Designing a nanobody against a PilZ domain-containing protein

The target was a PilZ domain-containing protein from a Gammaproteobacteria bacterium, possibly a single domain of a longer chain. Its site combined strands and loops, with several hydrophobic side chains within reach. The binder was a nanobody of 122 residues, numbered sequentially along the chain rather than by an antibody scheme.

Target sequence: MTNFSDKPFREKRLFPRIVTQCQVLYRTPESKGWNVARLVDFSAIGMRIECDELLLLETPLSLQVKPCEDKVIPAISAEGRVVRCEPNADLRYEIACKLTKVSPA

Starting nanobody: QVQLQESGGGLVQAGGSLRLSCAVSGSVLIINEMDWYRQAPGKQRELVASLSVMGNTNYADSVKGRFTITRDNAKNTVYLQMNSLKPEDTAVYYCHANVLLAGTTGEFGDYWGQGTQVTVSS

The two are predicted to dock like this:
Amino acid sequence: MTNFSDKPFREKRLFPRIVTQCQVLYRTPESKGWNVARLVDFSAIGMRIECDELLLLETPLSLQVKPCEDKVIPAISAEGRVVRCEPNADLRYEIACKLTKVSPA
Amino acid sequence: QVQLQESGGGLVQAGGSLRLSCAVSGSVLIINEMDWYRQAPGKQRELVASLSVMGNTNYADSVKGRFTITRDNAKNTVYLQMNSLKPEDTAVYYCHANVLLAGTTGEFGDYWGQGTQVTVSS
Repeated sequence: MTNFSDKPFREKRLFPRIVTQCQVLYRTPESKGWNVARLVDFSAIGMRIECDELLLLETPLSLQVKPCEDKVIPAISAEGRVVRCEPNADLRYEIACKLTKVSPA
Repeated sequence: QVQLQESGGGLVQAGGSLRLSCAVSGSVLIINEMDWYRQAPGKQRELVASLSVMGNTNYADSVKGRFTITRDNAKNTVYLQMNSLKPEDTAVYYCHANVLLAGTTGEFGDYWGQGTQVTVSS
């Protein structure tokens, strides 16, 4: 214990998760417009989102986080790249994005 | 540039209640997670409660049902409501936050307060 790691532990939760429907808009270089994803969480490396498409590792992303109803997440504009993409259900993917530029939207 | 300031500690009799506050100041864009840790004399520092930006909470088994973590979105302040206090809750309580600063390259940082003493007498 005595080590306060760079991230507080949370390996497993015993309580039901509250699913927050915070939206993130994203674009890749090939996007024709903004695509919608769900914000999963933030980590030391950036942001996790859930979307309908496979994104290849290293794909550049433009991201716009929409404010949530409870106001803890403000509007955010960001740039980043895909560092992990894992399927989590049929036709859905969990994407980890390393953020490289972040500003208020 | 980010500072965490705890308040609300003090002396209370067993069975009593206290409410701790932790205010975050600085050029904060997101507070991703706020946590309370505590450290009693001669013991290791331990996690007491956590609250993520997504609303998920986690509590140490020793405080479940007695302590509640909440936040005031407008004030960048987190609270720890401590009810049914016991002598074994006596400790210095530390606030910890995982924070994204405005105008940064997107890296979250970890920040700690100086701690506030809670003493529960029998």

At the start, binder CDR1 residues L29, I30 and N32 lay across target F42, I76 and P104, and binder E33 formed a salt bridge with target R10. In CDR2, V53 met target F42, V72 and I73, while M54 met target T20, L39 and D41. All structures and outcomes here are model predictions, and none was tested by experiment. Each mutant was built on the running best and compared with it.

When S50V and N56S in CDR2 were made with G103A in CDR3, predicted binding stayed put. Binder V50 and S56 both reached target F15, and S56 also met target I18, while binder A103 lost the glycine's faint contact with target V102. The added contacts brought no net benefit, and the starting design was kept.

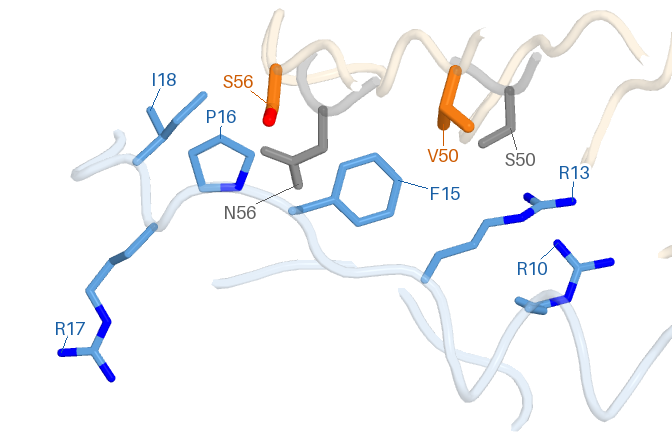
N56S and S50V near target F15, R17 and I18, with old side chains gray, new ones orange and target residues blue. Dashes in these pictures mark polar contacts in a single prediction; the text follows the consensus of the predictions, so the two can differ.

I30M, in CDR1, rendered the binder far more potent in the prediction. The isoleucine had touched target F42 and I76; the methionine kept F42 and reached target I73 and P74 instead of I76. The pose shifted, costing binder N32 its hydrogen bond to the backbone of target F42, while binder N56 and G103 gained bonds to the target backbone. The longer, unbranched side chain probably fitted this hydrophobic patch better. This mutant became the running best.

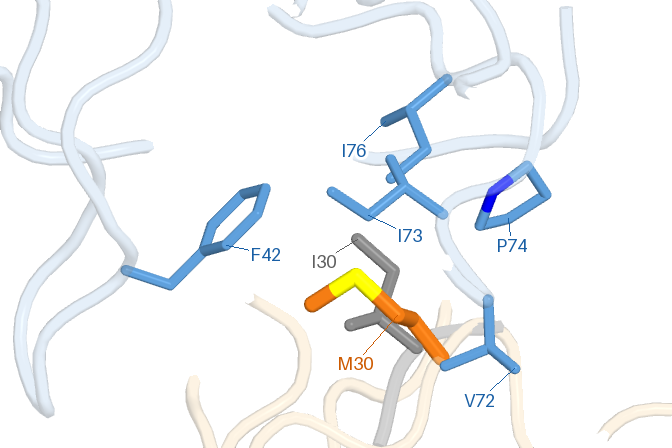
I30M with target F42, V72, I73, P74 and I76.

The D35K, L100V and L101E substitutions reduced predicted affinity. Position 35 in CDR1 had no lasting target contact with either charge. In CDR3, V100 still met target V102, but E101 lost the leucine's light touch there. The pose moved, and binder N56 lost its bond to the backbone of target I18. No one mutation could be blamed, and all were dropped.

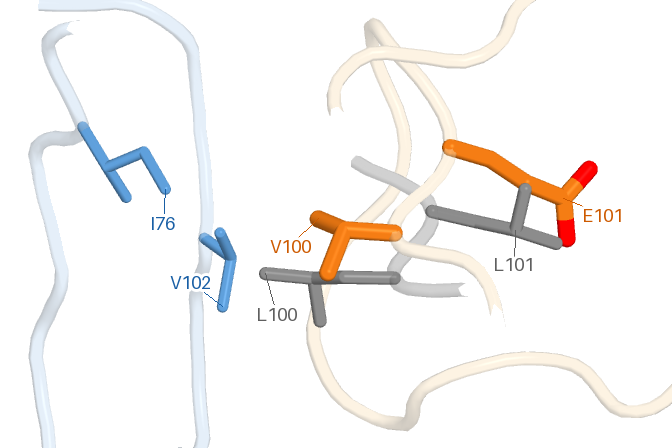
L100V and L101E with target I76 and V102.

It seemed that N58T in CDR2, with L101F and G106Y in CDR3, was strongly unfavorable to modelled binding. Binder Y106 covered target V102, S103 and P104, but T58 lost target F15 and F101 found no partner. In the shifted pose, binder L29 left target I76 and P104, so the new tyrosine contacts may have come at the expense of CDR1. The running best stood.

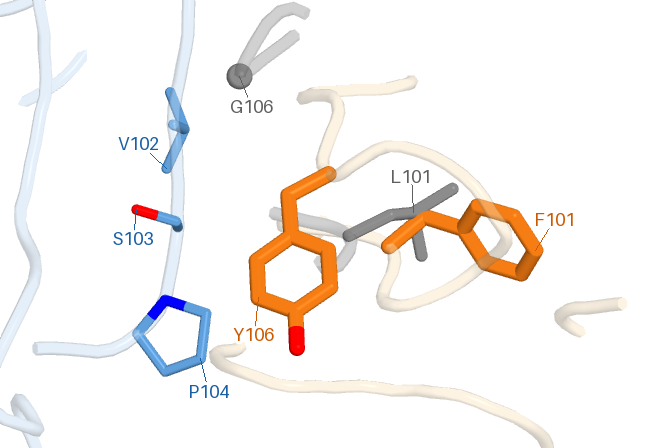
G106Y and L101F with target V102, S103 and P104, the old binder overlaid on the new pose.

When L29Y and N32F were made in CDR1, predicted binding went up, and the binder took a different pose. L29 had touched target I76, S103 and P104. Y29 lay against target P74, I76 and P104 and hydrogen-bonded to the backbone of target A75. Binder N32 had only grazed target F42, whereas F32 covered F42, S43 and A44. Tyrosine offers both a flat face for prolines and a polar tip for backbone, which plausibly suited this spot, but the credit belonged to the pair. Both were carried forward.

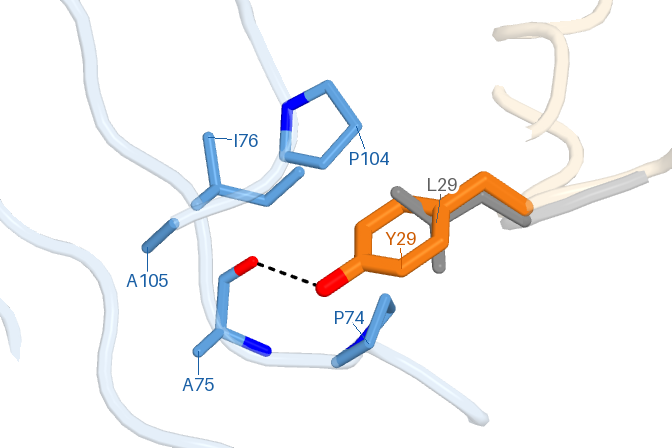
L29Y with target P74, A75, I76, P104 and A105, the old binder overlaid on the new pose.

Y29F with F32L rendered the binder far less potent in the prediction. Binder F29 kept the hydrophobic neighbors but, having no hydroxyl, lost the bond to target A75. Binder L32 kept target F42 and S43 but fell short of A44, and the pose shifted. Either loss could have mattered, and the mutant was set aside.

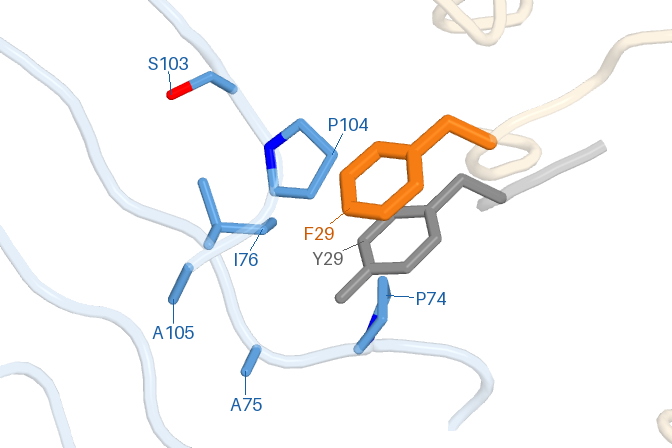
Y29F with target P74, A75, I76, S103, P104 and A105.

The N56H substitution in CDR2, with L101R and F108M in CDR3, enhanced predicted affinity. The mutated positions kept their partners: H56 hydrogen-bonded to target D41, R101 brushed target P104, and M108 rested on target A44. Elsewhere, binder F32 gained target V102 and binder L100 gained target S103, while binder M54 lost target V40. A subtle resettling may have helped, though the contacts did not single out a cause. This mutant became the running best.

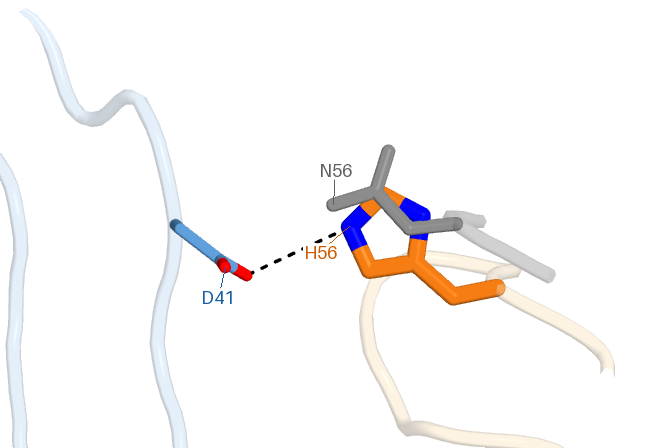
N56H with target D41.

It seemed that F32L, now alone, was unfavorable to predicted binding. The leucine still touched target F42, S43 and A44 but lost target V102, which binder M108 picked up. The larger aromatic ring apparently spanned this patch better than an aliphatic chain did, so F32 stayed.

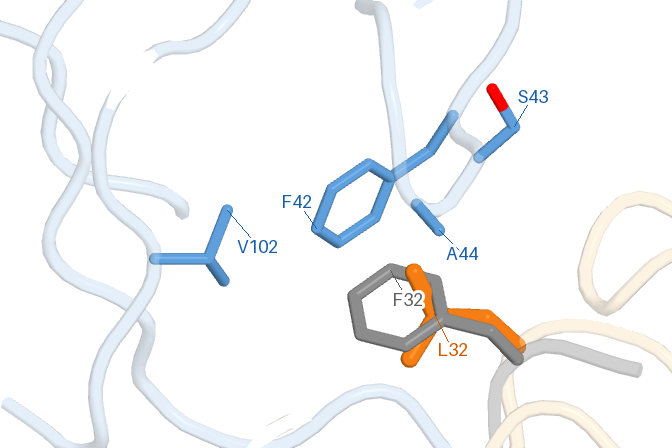
F32L with target F42, S43, A44 and V102.

When Y29V, V53F and G106L were made together, predicted binding went down sharply. The model could not place this mutant reliably, so its contacts were unknown. Valine lacked the ring and hydroxyl of binder Y29, and phenylalanine added bulk where binder V53 had met target I73. Binder G106 had made no stable contact. The cause remained open, and nothing was kept.

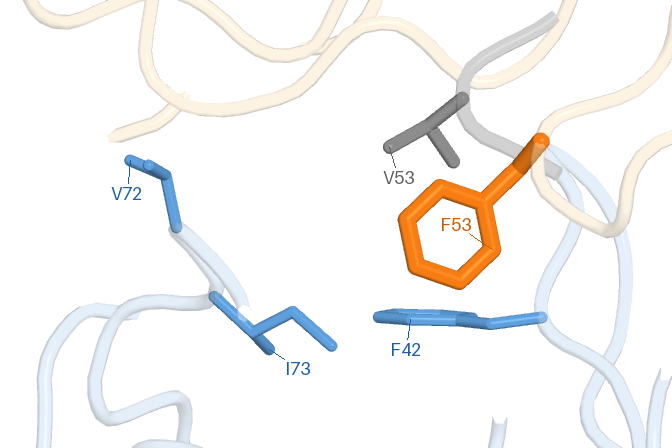
V53F with target F42, V72 and I73.

Y29M, V53T and M108V rendered the binder far less potent in the prediction. Binder M29 kept target P74 and P104 but lost I76 and the bond to A75. Binder T53 traded target I73 for a hydrogen bond to the backbone of target K71, while binder V108 still met target A44. The pose shifted, and binder F32 lost target V102. The new bond apparently could not offset the lost packing, and the running best stood.

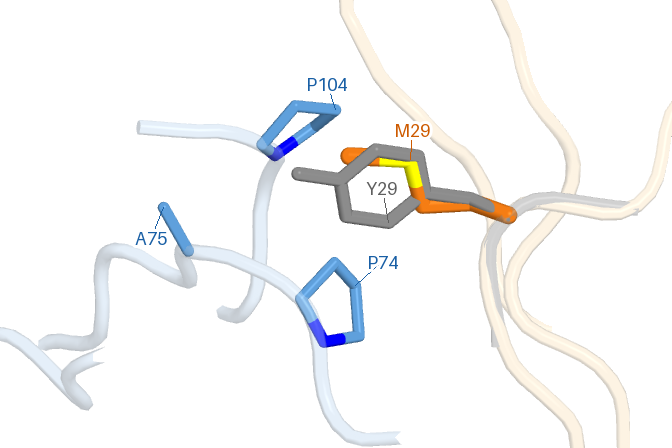
Y29M with target P74, A75 and P104, the old binder overlaid on the new pose.

The L100Y and T105Y substitutions in CDR3 greatly reduced predicted affinity. Binder Y100 added target V102 to the leucine's partners, S103 and P104, while binder Y105 lost a faint contact with target S103. Binder F32 lost target V102 and binder M54 lost target F42, despite new hydrogen bonds elsewhere. The ring at 100 may have competed with F32 for space. Both mutations were dropped.

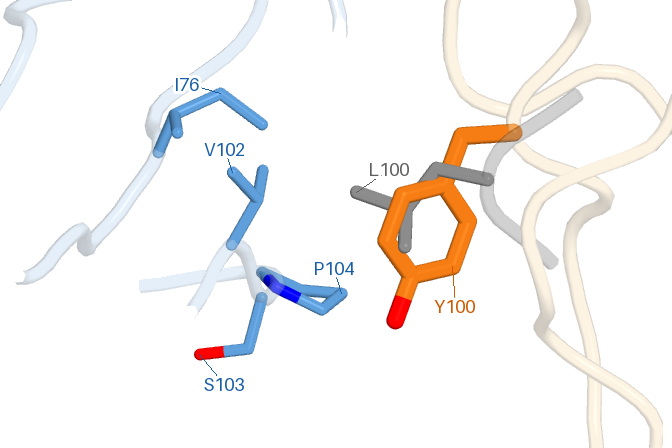
L100Y with target I76, V102, S103 and P104.

It seemed that A102R, in CDR3, was inconsequential for predicted binding. Neither side chain held a contact with the target, which probably explained why so large a chemical change was tolerated. The alanine was kept.

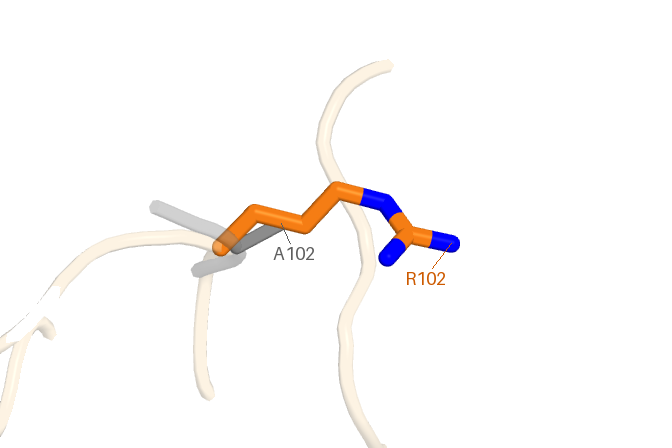
A102R, with no target residue close enough to be drawn.

When R101F and G106P were made in CDR3, predicted binding went down. Binder F101 lost the arginine's light contact with target P104, and binder P106 moved against that residue. Binder F32 again lost target V102. Proline may have constrained the loop, but the two mutations were not separated, and neither was kept.

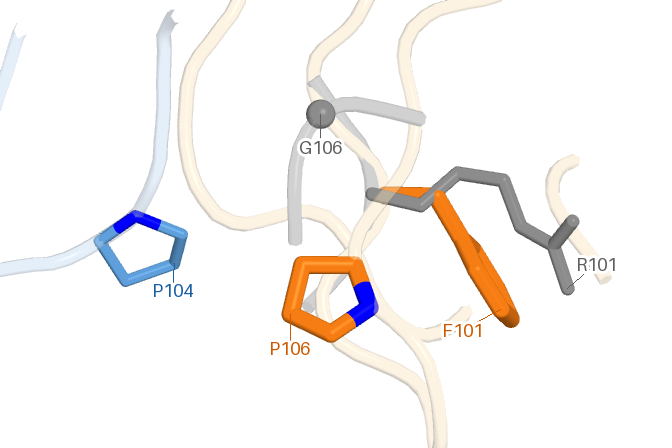
G106P and R101F with target P104, the old binder overlaid on the new pose.

Y29V with L100I rendered the binder far less potent in the prediction, and no dependable pose emerged. Both original binder residues had touched target P104. Short or differently branched replacements may have left that region poorly covered, though there were no contacts to confirm it. The running best was unchanged.

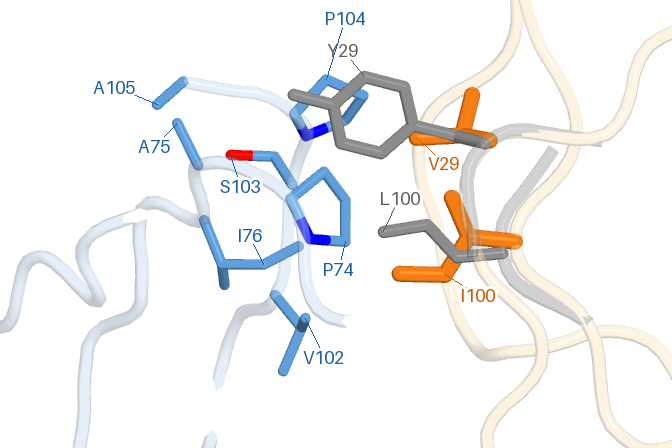
Y29V and L100I with target P74, A75, I76 and V102 to A105, the mutant overlaid on the earlier pose.

The Y29N, T104S and G106E substitutions greatly reduced predicted affinity, again leaving the placement uncertain. Binder T104 and G106 had held no lasting contacts, so suspicion fell on position 29, where asparagine could offer a hydrogen bond but little hydrophobic surface. That remained an inference, and the mutant was dropped.

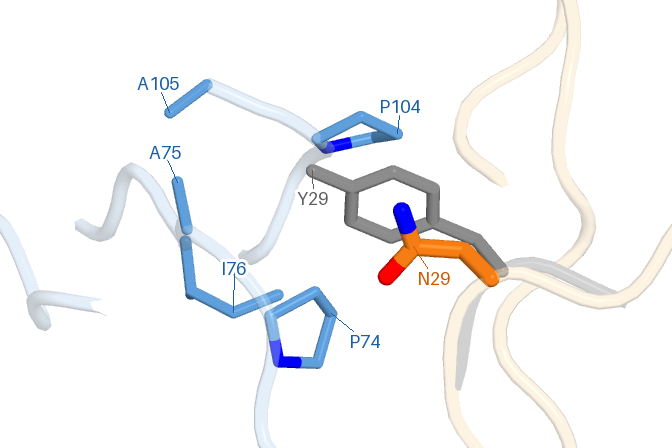
Y29N with target P74, A75, I76, P104 and A105, the mutant overlaid on the earlier pose.

It seemed that L100F with R101M was unfavorable to predicted binding. Binder F100 added target I76 and V102 to its partners, and CDR2 gained contacts too, but binder M101 lost touch with target P104 and binder F32 lost target V102. As with tyrosine, a ring at 100 may have crowded F32. Neither mutation was kept.

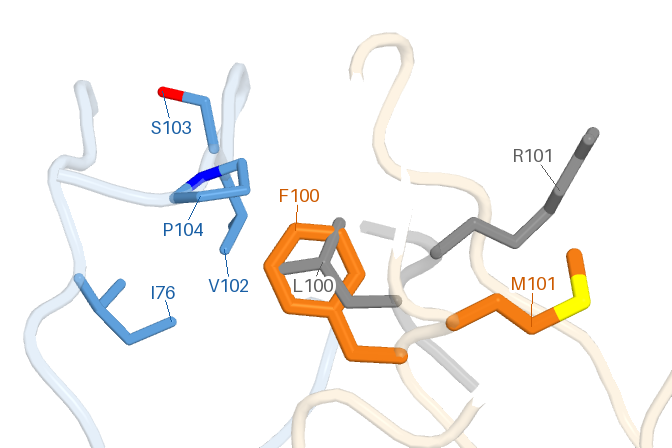
L100F and R101M with target I76, V102, S103 and P104.

The best design overall therefore carried L29Y, I30M, N32F, N56H, L101R and F108M. It had a confidently modelled interface and was predicted to bind far better than the start.

Final nanobody: QVQLQESGGGLVQAGGSLRLSCAVSGSVYMIFEMDWYRQAPGKQRELVASLSVMGHTNYADSVKGRFTITRDNAKNTVYLQMNSLKPEDTAVYYCHANVLRAGTTGEMGDYWGQGTQVTVSS

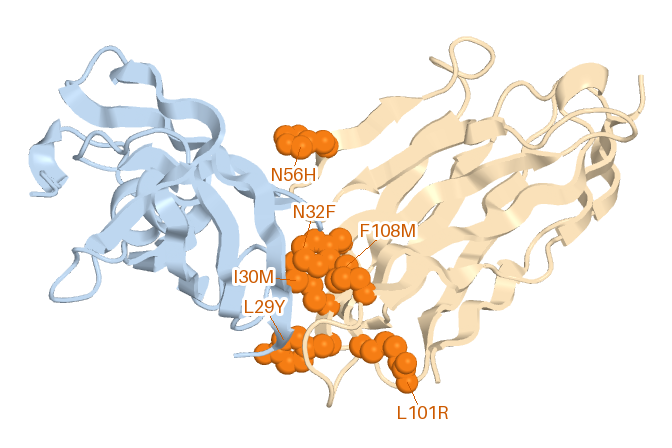
The final complex, with the target pale blue, the binder pale orange and side chains that differ from the start as orange spheres.

Against this target, the predictions favored an interface led by CDR1. Binder position 30 preferred a flexible methionine against target F42, I73, P74 and I76, and position 32 preferred phenylalanine spanning target F42 to A44 and V102. Position 29 did best with tyrosine, lying among target P74, I76 and P104 and bonding to the A75 backbone, although it was never changed alone. Support came from binder V53 on target I73, M54 on target L39, D41 and F42, a hydrogen bond from H56 to target D41, L100 on target S103 and P104, and M108 on target A44.

The predictions argued against replacing Y29 or shrinking F32. Less directly, since these changes always came with others, they disfavored aromatic rings at binder position 100 and replacement of binder G106. Extra CDR3 contacts were not worth having when they came with the loss of CDR1's hold on the target.